# Nanobody substitutions at a helical face of TorD

The target was the molecular chaperone TorD from Eggerthellaceae. Its modelled binding site spanned several helices and adjoining loops, where hydrophobic patches lay among acidic side chains. All structures and outcomes described here were computed, and none was confirmed by experiment.

Target sequence: MESKMTAERWMHRASAFELLSLAFLLPSRSLAEAVATGEYAEAAGEAFGLAAPGDERVTTAATHLAAAADGDAEATLHALRREHTRLFVGEKEPPLTPYAGVWRAQQQGQRGLLFVSETSLAIERFMTRCGVAKDLDAGQTNDPVDHIGTMAEFLQFLCLVRAEAVRAPAGAAIGTDDFDTFLAEYFAPYATWLASELGAQTRSDFFKGAALLLAVAAERF

Starting nanobody sequence: EVQLVESGGGLVQPGGSLRLSCAASGFKSPTPPMSWVRQAPGKGLEWIGRIGLTGLKDYNPSLKSLVTISRDNSKNTLYLQMNSLRAEDTATYYCATTTSLFFSDYYFDYWGQGTTVTVSS

Predicted structure:
């Protein structure tokens, strides 16, 4: 197993993915409270500064995130959800697909929303081998697992296992290369595209910051 | 070896307040995400709330007004402050390490042994 300093590096990445998962899922009330108070900006600067030392995008992101702190959690929640819906849900199709499989199909010339694809199935099989599977009897939704926020949550899980902060589930086959493989194969190419497009299209200081942080994770982790 | 040890339980009168502690040891780095969970006699587990790696908190909406989770990283100790206690809050209270998977499900890995709170006149 890794040394104490190596376990701390995995925990810094786990903290970063925690923040990314919160940023890209439907904004929760707890996220809005953390954004409104400046707690999210502070947490992001610390986590990403430790996970990717010396990357100037972290400081720039923290500035955008701090600009979103206005002390009004209710207004913040409505603003975050409005922008999230505009960008990632849309009326017919989202301007920015939040699903890696849809993105890859579009890169291959396919149109529309293809929620079940070779890529989405490969991601699901990868997660299942690592001991992470939906439990529909426990009320989990049947949403595709290749959502950017879900992939960030999964990458956090892999970091926690590498740090020995969480034990691998019984029967799981998690290798030491699985974080790097999932990041490189499924997360980073899509996240790099999403970060660029989000940065260009968002009207929100919060999502400008989130886009920079996403780029840092895709390129430096 | 990872260990979680709860303390601070006991008998309290209705309307009272109580602070529970969870001492964590054996982790190679700062403590992972942690939850408080309770089990009333004869009932299933009820999630109370969670504190993430970054200190951001999330609560069971039905309990949010009654509880506060905090953490002292220098002592590797998680706290649960409970106020305005009622008989229905009588339960064994556990801390557990928590991983959020698929955003509607928490995976609880390491558990403490629990501390019992009795709210009674």
């Amino acid at each position: 197993m890794e040394s104490k300093m190596t376990a701390e590096r995995w925990m810094h990445r786990a903290s970063a993915f925690e923040l990314l998962s919160l940023a890209f899922l439907l904004p929760s009330r707890s996220l809005a409270e953390a954004v409104a108070t400046g707690e999210y900006a502070e947490a992001a600067g610390e986590a990403f500064g430790l996970a990717a030392p010396g990357d100037e995008r972290v400081t720039t992101a923290a500035t955008h995130l701090a600009a979103a702190a206005d002390g009004d959690a209710e207004a913040t929640l409505h603003a975050l959800r409005r922008e999230h819906t505009r960008l990632f849900v849309g009326e017919k199709e989202p301007p920015l697909t939040p699903y890696a499989g849809v993105w890859r199909a579009q890169q291959q010339g396919q149109r529309g929303l293809l929620f079940v694809s070779e890529t989405s199935l490969a991601i699901e099989r990868f997660m299942t081998r690592c001991g992470v599977a939906k439990d529909l009897d426990a009320g989990q939704t049947n949403d595709p697992v290749d959502h950017i926020g879900t992939m960030a949550e999964f990458l956090q899980f892999l970091c926690l296992v590498r740090a020995e902060a969480v034990r691998a589930p019984a029967g799981a086959a998690i290798g030491t290369d699985d974080f790097d493989t999932f990041l490189a194969e499924y997360f980073a190419p899509y996240a790099t595209w999403l970060a660029s497009e989000l940065g260009a299209q968002t009207r929100s200081d919060f999502f400008k910051g989130a886009a920079l942080l996403l780029a840092v994770a895709a390129e430096r982790f | 070896e990872v260990q979680l040890v709860e303390s601070g339980g006991g008998l309290v009168q209705p309307g009272g307040s109580l602070r529970l502690s969870c001492a964590a040891s054996g982790f190679k780095s700062p403590t992972p995400p942690m939850s408080w969970v309770r089990q009333a006699p004869g009932k299933g587990l009820e999630w109370i709330g969670r504190i993430g790696l970054t200190g951001l908190k999330d609560y069971n909406p039905s309990l949010k007004s009654l509880v506060t989770i905090s953490r002292d990283n220098s002592k590797n100790t998680l706290y649960l402050q409970m106020n305005s206690l009622r008989a229905e809050d009588t339960a064994t209270y556990y801390c557990a390490t928590t991983t959020s998977l698929f955003f509607s499900d928490y995976y609880f890995d390491y558990w403490g042994q629990g501390t019992t709170v009795t709210v009674s006149s």

Each variant carried substitutions in the nanobody and was compared with its parent, the best design up to that point.

## CDR2 around target Glu18, and the neighbouring loops

The variant T54H/D109Y was predicted to impair binding. Like the original threonine, His54 hydrogen-bonded to target Glu18, but the backbone bond to that residue and the packing against target Ser15 and Ala43 were gone. Tyr109 rested on target Val166 and, being uncharged, could not replace the aspartate's salt bridge to target Arg167. Either loss may have mattered.

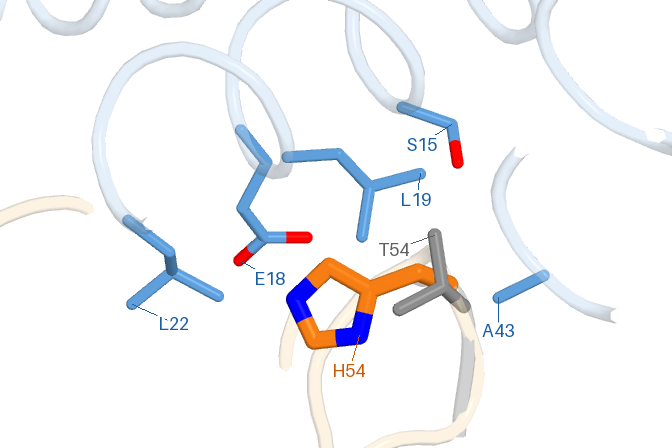
T54H near target Ser15, Glu18 and Leu19, with the old side chain gray, the new one orange and target residues blue. These views use one predicted model apiece and draw its polar contacts as dashes; the text goes by what most predictions agree on, which may be fewer bonds.

With G52I and L101R, predicted affinity fell sharply, and the nanobody could not be placed reliably. In the parent, Gly52 grazed target Glu18, while Leu101 lay against target Val132 and Phe157. A charge would plausibly suit that nonpolar patch poorly, although the branched isoleucine may also have contributed.

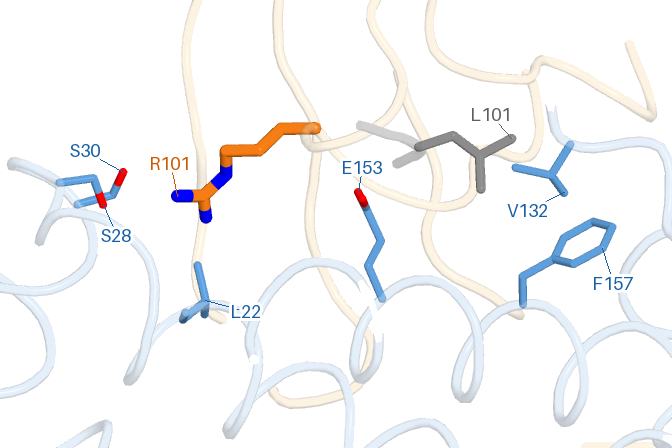
L101R laid onto the parent's pose, near target Val132, Glu153 and Phe157.

G52A/K57T ranked far lower. Both positions remained marginal contacts, but binder Leu53 left target Ala14 and Ser15 for Met11 and lost its backbone hydrogen bond to target Glu18. This suggested an indirect effect on how CDR2 was seated.

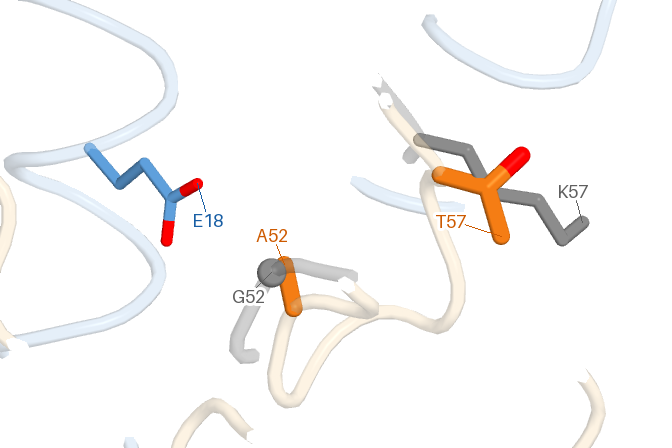
K57T and G52A, shown with target Glu18.

Combining T54W with F102Y was expected to reduce affinity greatly, and no dependable pose emerged. The parent's small Thr54 had fitted against target Ser15, Leu19 and Ala43, and its Phe102 had occupied a largely nonpolar pocket including target Met127, Val132 and Val145. A bulky indole at the first site or an added hydroxyl at the second may have been hard to accommodate.

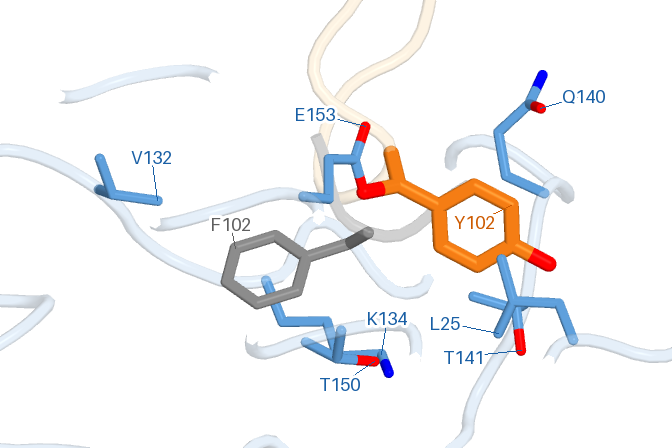
F102Y among target Val132, Lys134, Thr150 and Glu153.

T31S/G52P underperformed in silico. Ser31, like the threonine before it, only brushed target Met11. Pro52 gained packing against target Glu18, but binder Leu53 lost its backbone bond there, perhaps because proline restricted the loop. Binder Phe27 and Pro32 also parted from target Ala165.

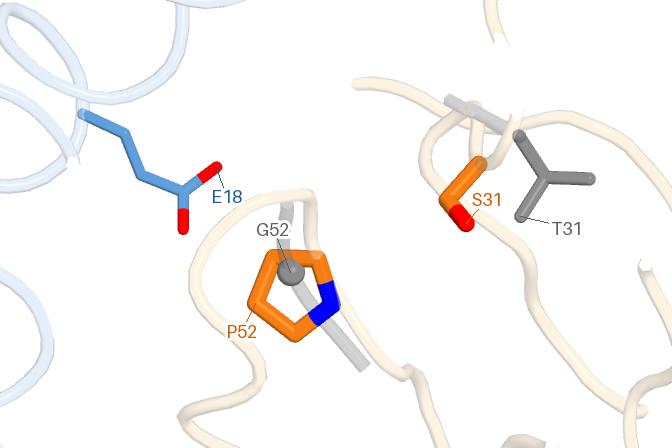
G52P and T31S, shown with target Glu18.

Predicted affinity fell for P32S/G52K. Ser32 exchanged packing on target Ala165 for a hydrogen bond to its backbone. Lys52 lay against target Glu18 and Leu22 without forming a salt bridge, while binder Arg50 lost its own bridge to Glu18. The added positive charge thus appeared to disturb an existing ion pair.

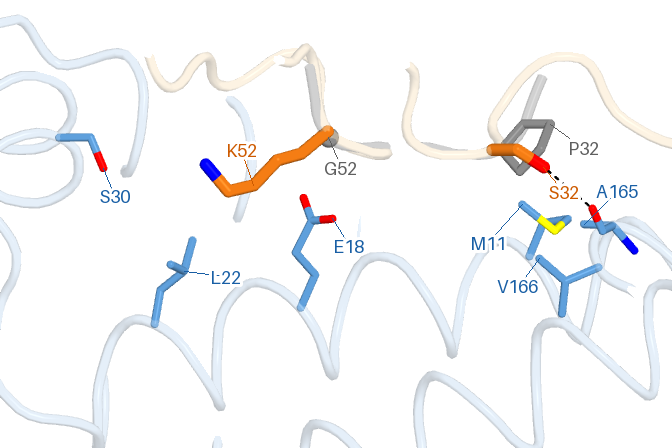
P32S and G52K with target Glu18, Leu22 and Ala165.

## CDR3 along the target's loops, and the CDR2 flank

The single substitution D105G was predicted to improve binding, and this variant became the parent. Asp105 had packed against and hydrogen-bonded to target Gln140, whereas glycine only skimmed that residue and target Ala138. Binder Phe27 also lost contact with target Ala165. These losses did not explain the gain, which may have come from backbone freedom or from removing a negative charge near an acidic surface.

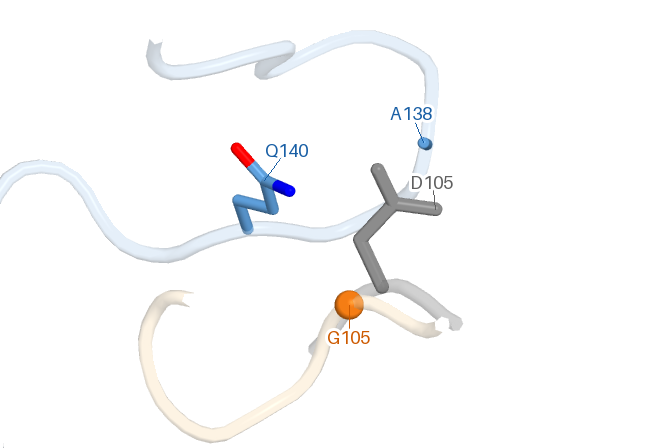
D105G beside target Ala138 and Gln140.

D58I/F102H underperformed severely in silico. Ile58 still touched target Ser30 but could not supply the aspartate's hydrogen bond. His102 met target Leu25 in place of the phenylalanine's partners, target Met127, Val145 and Thr150, and the pose shifted. The more polar ring may have been a poor anchor in that pocket.

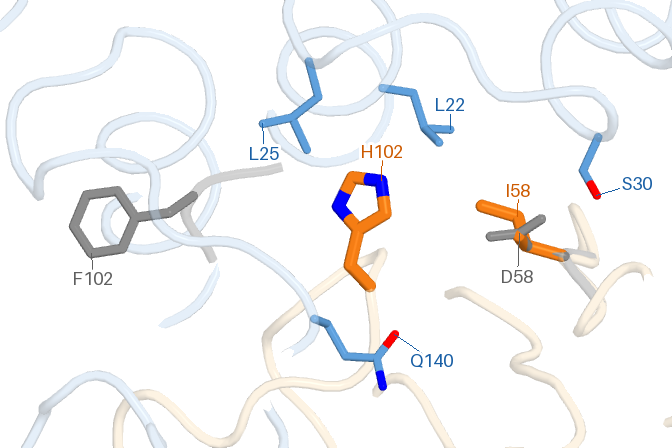
F102H and D58I near target Leu25 and Ser30, with the parent laid onto the new pose.

The pair K57S and L101H was expected to reduce affinity. His101 made a backbone hydrogen bond to target Glu153 but gave up the leucine's packing on target Val132 and Phe157. The Ser57 backbone bonded to target Ser30 as binder Asp58 lost its bond there. The new polar contacts apparently did not make up for those surrendered.

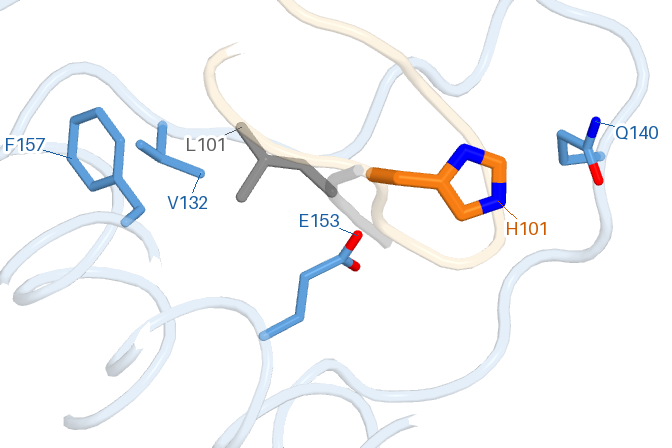
L101H beside target Val132, Glu153 and Phe157.

For T54D/S100N, predicted affinity fell steeply, leaving no trustworthy pose to inspect. In the parent, Thr54 and Ser100 had hydrogen-bonded to target Glu18 and Glu153, respectively. Repulsion between the new aspartate and Glu18 was a plausible cause, though the asparagine's share could not be separated.

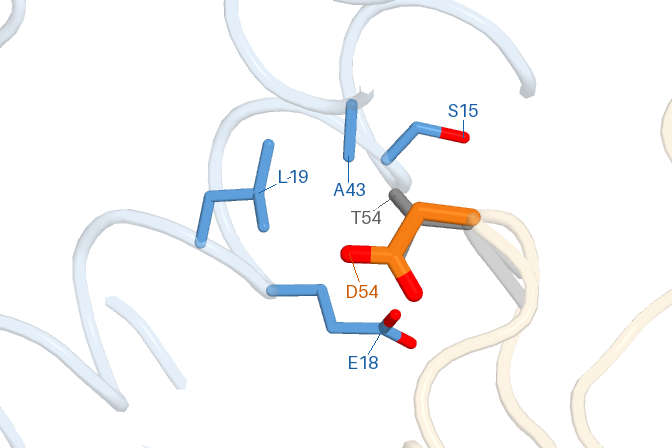
T54D laid onto the parent's pose, near target Ser15, Glu18 and Leu19.

## The CDR1 edge and the CDR3 pocket

P30G/P33A ranked higher, and both substitutions were carried forward. Position 30 stayed at the fringe of target Met11, and Ala33 lost the proline's contact with target Leu160. Nearby, binder Ser29 settled against target Ala7 and Glu8, and binder Phe27 regained target Ala165, although some CDR2 and CDR3 contacts lapsed. Removing the rigid prolines may have let CDR1 fit more closely.

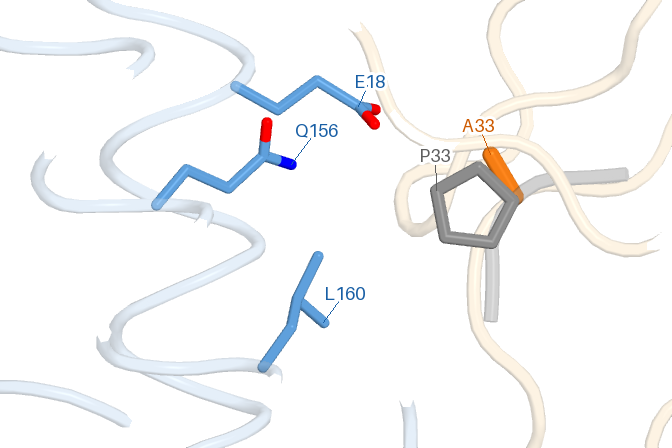
P33A with target Glu18, Gln156 and Leu160.

S29L together with F103D was predicted to impair binding substantially. Leu29 kept the serine's contacts with target Ala7 and Glu8. Binder Phe103, which in this parent lay against target Lys134, Gln140, Val145 and Thr150, gave way to an aspartate that made only a backbone bond to target Glu153. Lost aromatic packing seemed the likelier cause.

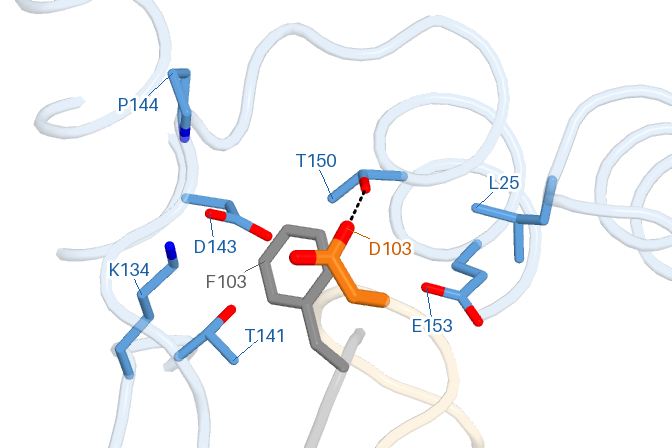
F103D near target Lys134, Thr150 and Glu153.

## The helices beneath CDR2 and CDR3

L56T alone ranked far lower. Leucine had reached target Ala34 and Glu39, whereas the shorter, β-branched threonine sat on target Leu22, and the salt bridge from binder Arg50 to target Glu18 disappeared. The leucine's nonpolar reach probably helped hold CDR2 in position.

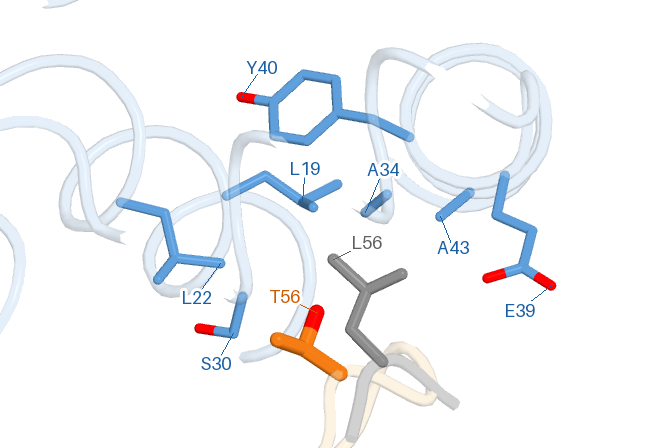
L56T among target Leu22, Ala34 and Glu39.

T98D/S100G was expected to enhance affinity and became the parent. Asp98 scarcely met target Val166, and the threonine it replaced had lacked a consistent partner. The Ser100 hydrogen bond to target Glu153 was exchanged for one between the Gly100 backbone and target Gln156. Binder Leu53 meanwhile left target Met11 and gained packing on target Glu18, Gln156 and Leu160, suggesting that the loops had settled more snugly.

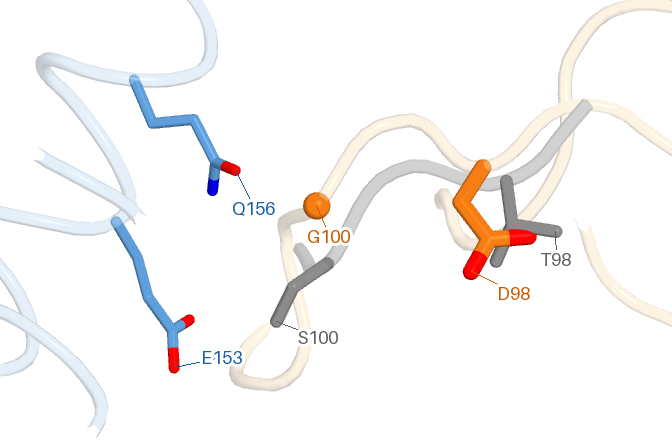
S100G and T98D, shown with target Glu153 and Gln156.

With L53R and D58Y, predicted affinity fell markedly. The nanobody adopted a different pose, in which Arg53 formed a salt bridge with target Glu18 but lacked the leucine's broad packing. Position 58 moved from target Ser30 to target Val132, Glu153 and Phe157. These new contacts apparently could not compensate for losing the original arrangement.

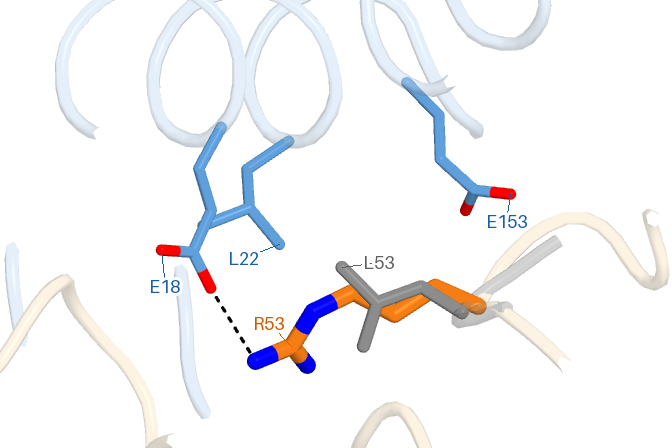
L53R near target Glu18, Leu22 and Glu153, with the parent laid onto the new pose.

## The interface as a whole

The best design carried P30G, P33A, T98D, S100G and D105G. It ranked far higher than the start, and its interface was predicted with confidence.

Final nanobody sequence: EVQLVESGGGLVQPGGSLRLSCAASGFKSGTPAMSWVRQAPGKGLEWIGRIGLTGLKDYNPSLKSLVTISRDNSKNTLYLQMNSLRAEDTATYYCATDTGLFFSGYYFDYWGQGTTVTVSS

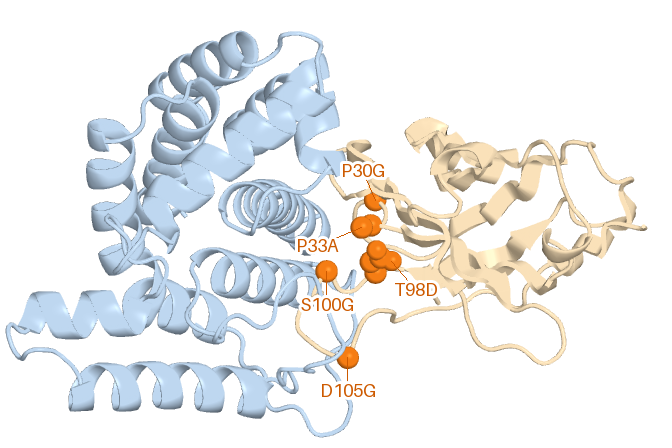
The final complex, with the target pale blue, the binder pale orange and side chains that differ from the start as orange spheres.

The predictions favored hydrophobic anchors supported by specific polar contacts. In CDR2, these were leucines at 53 and 56, a small hydrogen-bonding Thr54 and a positive Arg50 facing target Glu18, and Asp58 facing target Ser30. In CDR3, Leu101 and Tyr106 covered target Phe157, and Asp109 paired with target Arg167. Phenylalanine was favored at both 102 and 103, with Phe103 ultimately filling the pocket around target Met127 and Val145 while Phe102 lay against target Glu153. Binder Lys28 and Lys64 added salt bridges to target Glu164 and Glu33, respectively.

Around these anchors, the predictions favored small residues at binder positions 30, 33, 100 and 105, and every variant that replaced binder Gly52 ranked lower. They disfavored polar or charged replacements of the hydrophobic anchors, and bulky or acidic residues at binder position 54. Only D105G and L56T were examined alone, so the other preferences rested on paired substitutions or modelled contacts.